# Varying a minibinder against the ribonuclease P protein

How does a small protein grip a surface that mixes oily side chains, exposed backbone and positive charge? That is the problem posed by this site on the ribonuclease P protein component of Mycoplasma genitalium.

Target sequence: MLNSRFPVSVKKSHSLRERKVFTTILQSKTRFFGTFINAYFIKNNHSTWRVAISIAKTKYKLAVQRNLIKRQIRSIFQQISNNLEPWDILVIVNKGFIELTFKEKQKLFLQLLKRIKEVDAYQTSANK

Starting 75-residue binder: MNAEINRFLRGHGIYLFDDVLSPAQHIKEFGNVLENYQDMIEEAAGEDDELVELAEELYAEPKAIFQEVLAILAQ

In silico complex, binder last:
Amino acid sequence: MLNSRFPVSVKKSHSLRERKVFTTILQSKTRFFGTFINAYFIKNNHSTWRVAISIAKTKYKLAVQRNLIKRQIRSIFQQISNNLEPWDILVIVNKGFIELTFKEKQKLFLQLLKRIKEVDAYQTSANK
Amino acid sequence: MNAEINRFLRGHGIYLFDDVLSPAQHIKEFGNVLENYQDMIEEAAGEDDELVELAEELYAEPKAIFQEVLAILAQ
Repeated sequence: MLNSRFPVSVKKSHSLRERKVFTTILQSKTRFFGTFINAYFIKNNHSTWRVAISIAKTKYKLAVQRNLIKRQIRSIFQQISNNLEPWDILVIVNKGFIELTFKEKQKLFLQLLKRIKEVDAYQTSANK
Repeated sequence: MNAEINRFLRGHGIYLFDDVLSPAQHIKEFGNVLENYQDMIEEAAGEDDELVELAEELYAEPKAIFQEVLAILAQ
């Protein structure tokens, strides 16, 4: 049961890999809803941000589609990484996302970042 | 109308990407939310009973919130 052919070079420091972390973030009190993506947010106790990407097979039946979407989203998160704090973020991809241009996808995640920063600043000032 | 809905949603920790949506857009976005839980349940069925139970429990809150949003839209 060895899968050594999979690339080991994928950076795991920014990936949510544990099932328990996935189920914990789903229970978050902080949620962001949009037409093309939904997101759940919690602060973490690690040194950096982490992201999980959930894409339903009922919405995107081809593995190549799901892998393309994941690669695009990870690329966007890397592009904005200097603006990210130690957050755990679950991104759920809705229908229609794949049909957006890359620039439109970038805009969605810039909007998400803006919303997260607004909520994070509020929570930080309210809870010392 | 949008301000009332957004204020109600923020009270539940829910933040929309766009502050100004038509009623049809609200219905579509909440439809996506509910469908995502249904997808989780469907994909986990027979494979991961704990995820099924969690998704079913978590589904109840967004469903109730959506009913309140529909009530506001119907005013």

However plausible they seem, all structures and binding effects here are computed, not measured. Each candidate is made from, and compared with, the best design so far, called the template. Residues belong to the binder unless marked as the target's.

1. Problem: F17→G edits a loop residue that lies against target F32, F33, G34, I37, L108 and L112. Is complex formation favoured or disfavoured? Solution: Strongly disfavoured in the prediction, with no reliable pose. Glycine offers no side chain and probably loosens the backbone that pairs with target F33.

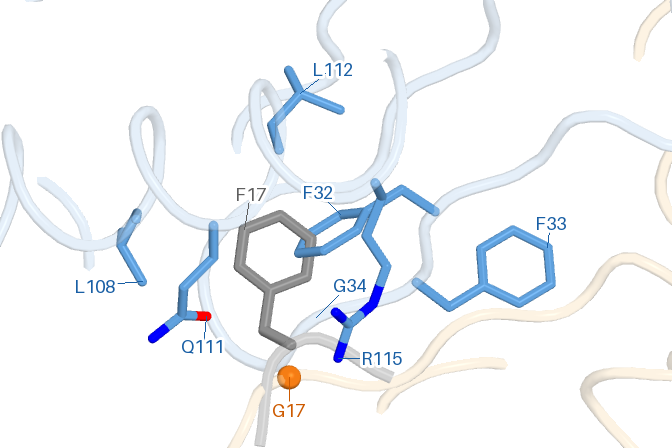
F17→G beside target F32, F33 and L108, with the old side chain gray, the new orange and target residues blue. The close-ups each come from a single predicted structure, whose polar contacts are dashed; the text follows the consensus of the predictions, so the two can differ.

2. Problem: E61, in helix 3, forms a salt bridge with target R31. Does binding survive E61→H intact? Solution: No, predicted binding weakens sharply, and no clear arrangement emerges. Histidine, mostly neutral, probably cannot replace the negative charge.

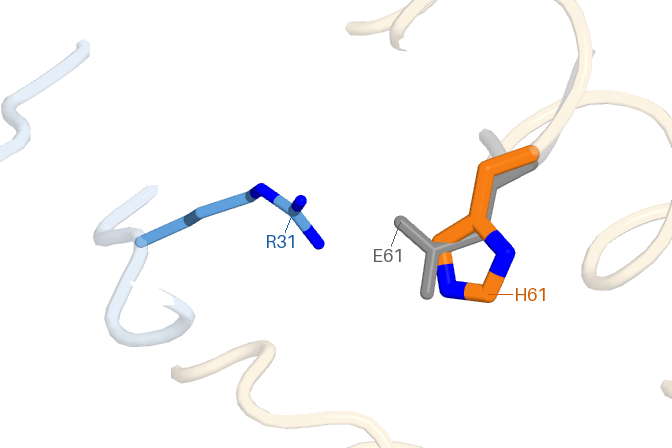
E61→H beside target R31.

3. Problem: E35, in helix 2, touches target K59, while E61 pairs with target R31. Claim: a candidate with E35→K and E61→Q binds about as well as the template. True or false? Solution: False; it is predicted to bind far worse, and its placement is uncertain. Repulsion between lysines, the lost salt bridge, or both could be responsible.

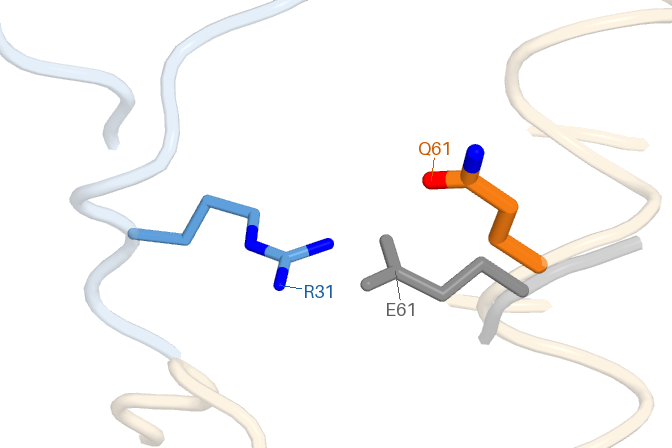
E61→Q beside target R31, with the candidate laid onto the template's pose.

4. Problem: Y15, in the binder's strand, pairs with the backbone of target R31 and F33 and touches target T30, F32 and V119. Does Y15→V favour or disfavour the complex? Solution: The modelled complex is heavily disfavoured and has no dependable geometry. Valine suits strands but is probably too short to cover this surface.

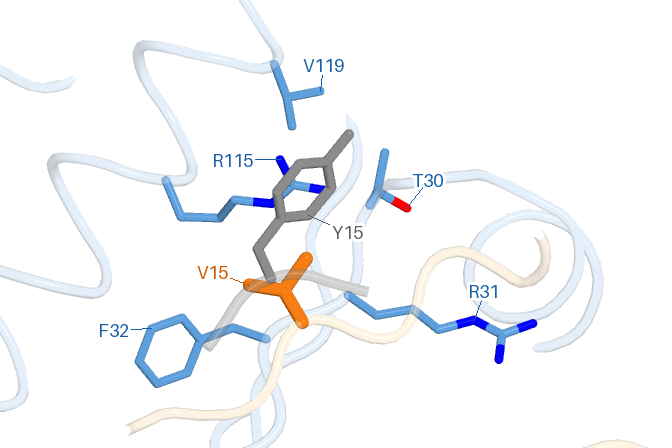
Y15→V among target T30, F32 and V119.

5. Problem: In helix 2, F30 grazes target F33, and E43 hydrogen-bonds to the backbone of target K57. Does binding survive F30→L with E43→W? Solution: No, computed binding falls steeply, leaving the pose unresolved. Losing one ring or adding a bulky one may disturb the fit; the effects cannot be separated.

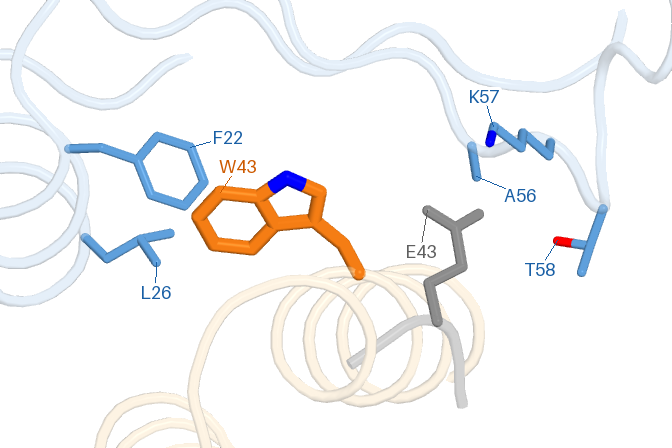
E43→W near target A56, K57 and T58, with the candidate laid onto the template's pose.

6. Problem: Loop residue D48 forms a salt bridge with target R19. Claim: the D48→P candidate and the template bind about equally. True or false? Solution: False; predicted binding is much worse, without a trustworthy pose. Proline removes the charge and may also distort the loop.

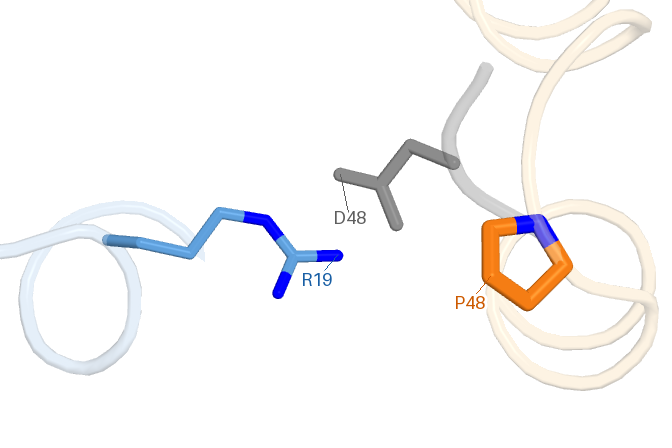
D48→P near target R19, with the candidate laid onto the template's pose.

7. Problem: Loop residue D18 brushes target Q111 and R115, and L58, in helix 3, rests on target L26 and Q27. Do D18→T and L58→F together favour or disfavour the complex? Solution: They strongly disfavour it in the prediction, and no firm placement results. Either lost charge or added bulk might explain this.

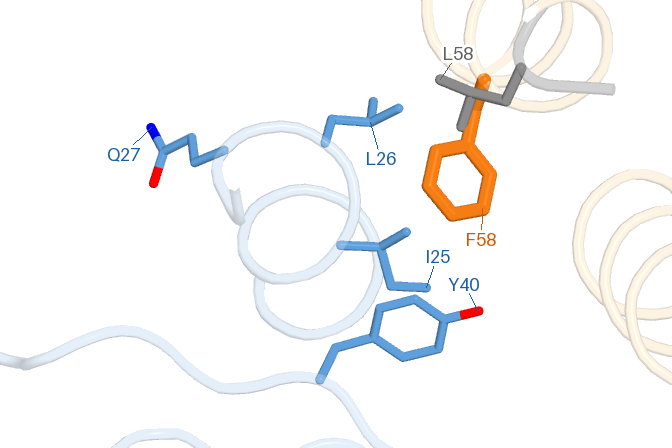
L58→F near target L26, Q27 and Y40.

8. Problem: Does binding survive L58→F alone, at the same contact with target L26 and Q27? Solution: No, modelled binding weakens greatly, again without a reliable pose. This edit suffices for the loss, probably because the rigid ring fits poorly in leucine's space.

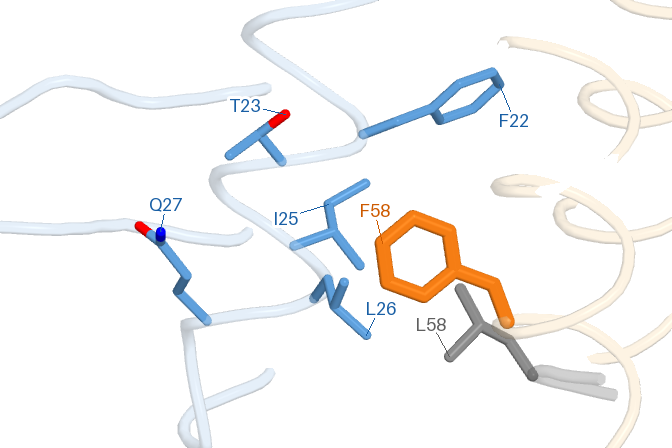
L58→F near target T23, L26 and Q27.

9. Problem: E29, in helix 2, touches target G34 and T35 and hydrogen-bonds to the latter. Claim: E29→Q leaves binding about equal. True or false? Solution: True, as computed. Q29 lies on target F33 and G34 and still bonds to the backbone of target T35, although N32 and E35 lose contacts. The charge appears dispensable, and the template stays.

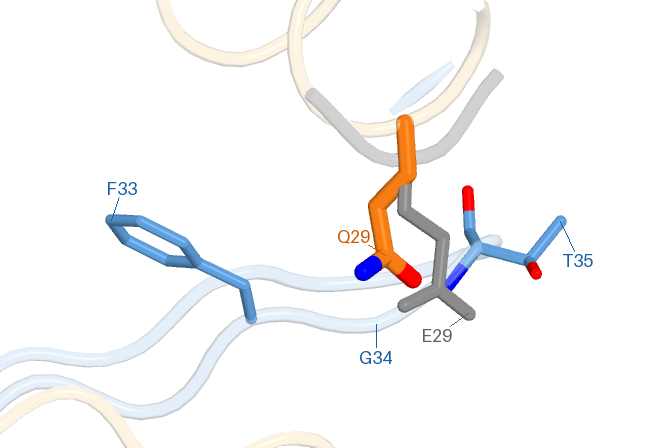
E29→Q beside target F33, G34 and T35.

10. Problem: N36, in helix 2, hydrogen-bonds to target K59 and N94 and touches target I92. Is complex formation favoured or disfavoured by N36→W? Solution: Neither; predicted formation is about the same, and the edit is not kept. W36 meets target L26, S54 and I92 and hydrogen-bonds to that serine, plausibly offsetting the lost bonds.

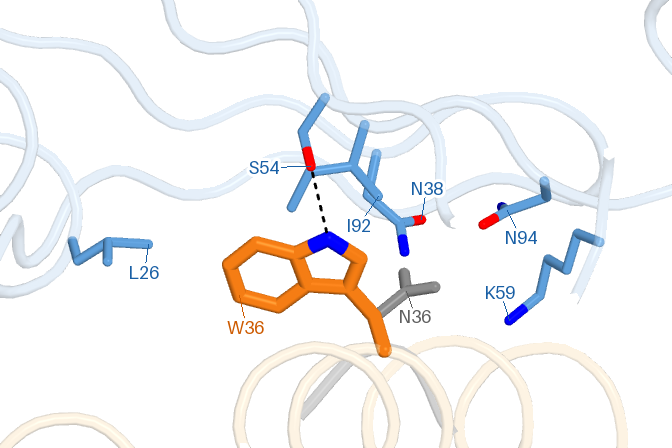
N36→W among target L26, S54, K59 and I92.

11. Problem: L54, in helix 3, sits against target T23 and Q27. Does binding survive L54→Y intact? Solution: No, it is predicted to weaken severely. Y54 only skims target T23, and Y37 loses its hydrogen bond to target Y40. The larger ring probably cannot settle where leucine does.

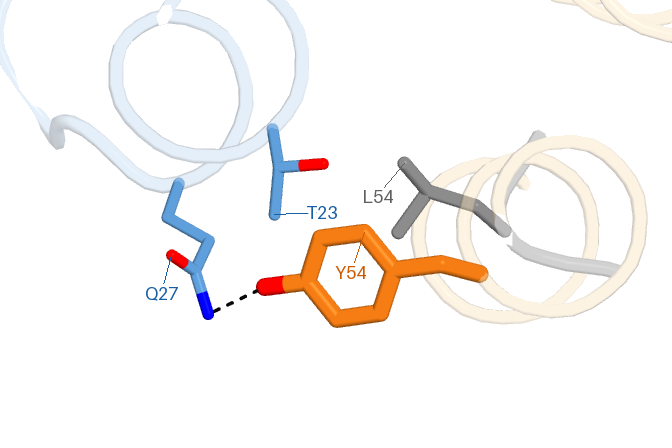
L54→Y beside target T23 and Q27.

12. Problem: F17 covers the patch around target F32 and L108, and N36 bonds to target K59 and N94. Claim: a candidate with F17→E and N36→Q roughly matches the template. True or false? Solution: False; computed binding is far worse, with no settled pose. Lost aromatic packing or glutamine's extra length may contribute, but neither edit is isolated.

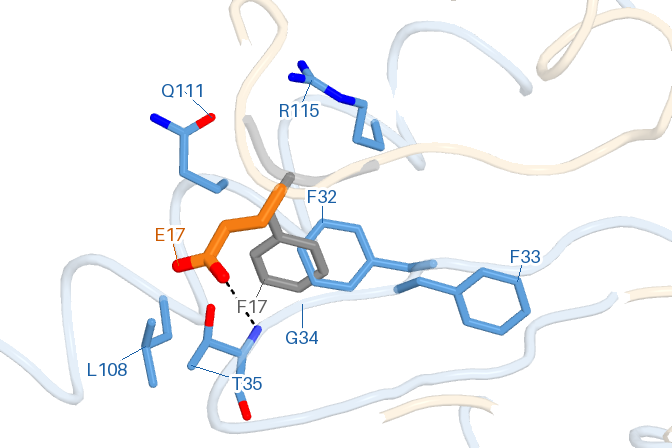
F17→E near target F32, T35 and L108.

13. Problem: H12, in helix 1, hydrogen-bonds through its backbone to target R31, and F17 covers the patch around target F32. Do H12→K and F17→E favour or disfavour the complex? Solution: They favour it in the prediction, and this candidate becomes the template. K12 keeps the backbone bond. E17 still pairs with target F33 and adds hydrogen bonds to target T35 and Q111, while R10 gains a salt bridge with target E118. Polar contacts may compensate for the ring, but given candidate 12, neither edit earns the credit alone.

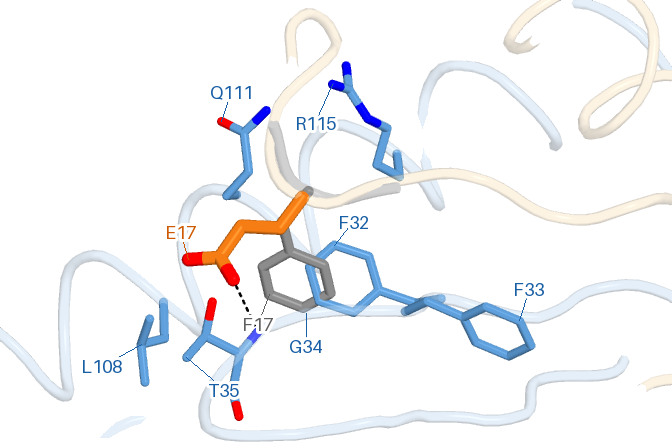
F17→E near target F33, T35 and Q111.

14. Problem: D48 lies against target R19 in a salt bridge. Does binding survive D48→Q intact? Solution: No, expected binding drops sharply. Q48 retains a hydrogen bond to target R19, but K12 and L54 each lose a contact. Alongside the proline result, this suggests that the charge matters.

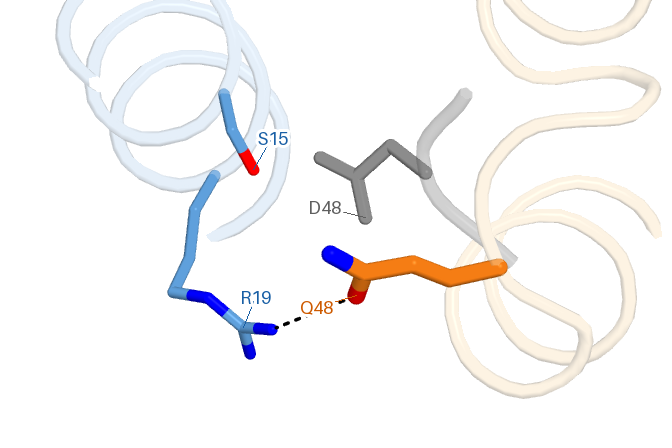
D48→Q near target S15 and R19, with the template laid onto the candidate's pose.

15. Problem: P62, in helix 3, has no lasting contact with the target. Claim: the P62→T candidate and the template bind about equally. True or false? Solution: False; the candidate is predicted to bind better and becomes the template. T62 makes no steady contact either, but Y37 gains packing with target Y40 and L54 with target L26, while L58 leaves target Q27. Removing proline may let the helix sit better.

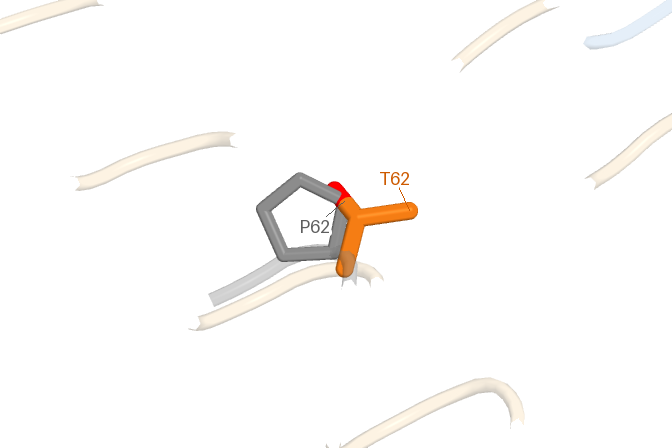
P62→T, with no target residue near enough to draw.

16. Problem: M40, in helix 2, rests on target F22 and L26. Is complex formation favoured or disfavoured by M40→L? Solution: Neither, as modelled, so the template stands. L40 only brushes target L26 and S54, but new contacts from E50 to target T23, and from L58 and E61 to target K29, may compensate.

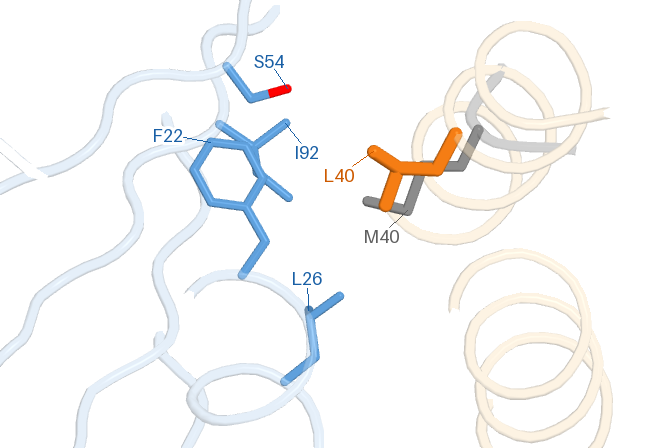
M40→L among target F22, L26 and S54.

17. Problem: E29 now touches target G34 and hydrogen-bonds to target T35. Does binding survive E29→I intact? Solution: Yes, and predicted binding improves, so the edit is carried forward. I29 lies against target F33 and G34, while E17 picks up the bond to target T35. Glutamine reaches the same residues without benefit in the earlier template, so isoleucine's nonpolar surface, perhaps helped by E17, may be the difference.

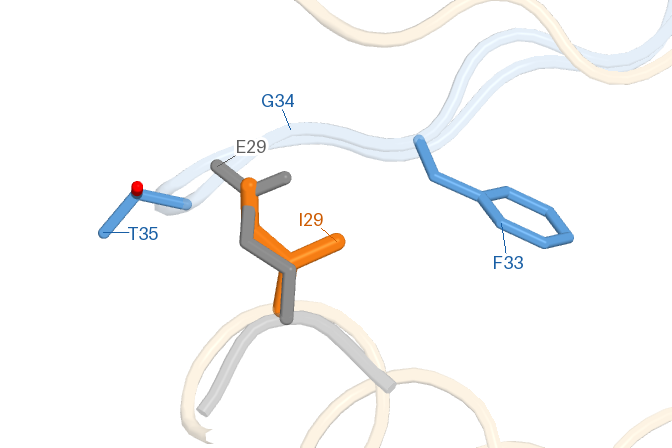
E29→I beside target F33, G34 and T35.

18. Problem: E43 touches target A56 and bonds to the backbone of target K57. Claim: E43→K leaves binding about equal. True or false? Solution: True, by prediction, and the template is unchanged. K43 holds no steady contact, while K12 regains a backbone bond to target R31 that the template lacks. The glutamate's contacts seem to contribute little.

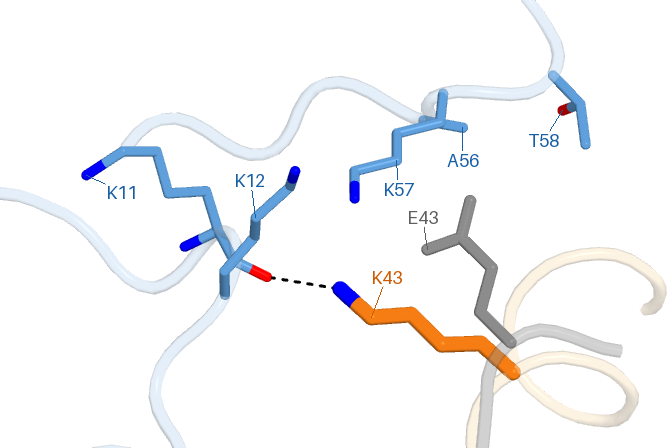
E43→K near target A56, K57 and T58.

The best design is candidate 17, which carries H12→K, F17→E, E29→I and P62→T. It is predicted to bind far better than the start, with a confidently modelled interface.

Final sequence: MNAEINRFLRGKGIYLEDDVLSPAQHIKIFGNVLENYQDMIEEAAGEDDELVELAEELYAETKAIFQEVLAILAQ

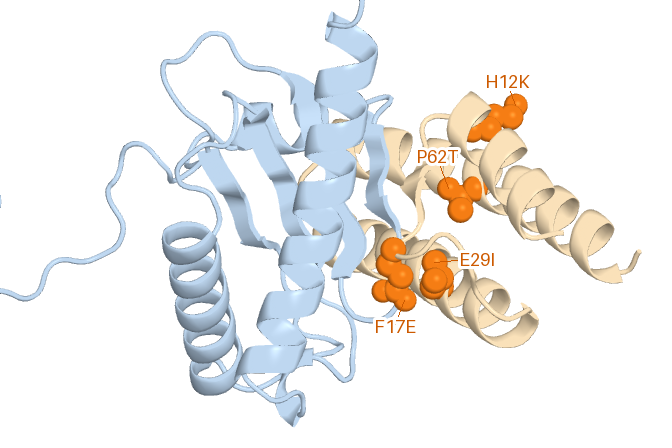
The final complex, with the target pale blue, the binder pale orange and side chains that differ from the start as orange spheres.

What does this target want? The predictions favour a binder strand paired with the backbone of target R31 and F33, with a large side chain such as tyrosine at 15. They favour glutamate at 17 in company with lysine at 12, nonpolar isoleucine at 29, and threonine over proline at 62. Leucines at 54 and 58 suit the target helix bearing T23, L26 and Q27. Acidic residues are favoured at 61, facing target R31, and at 48, although the latter's bridge to target R19 is not among the final contacts.

Positions 36, 40 and 43 each tolerate the single edit tried there. The predictions argue against glycine at 17, valine at 15, aromatic rings at 54 or 58, and removing the negative charge at 48 or 61.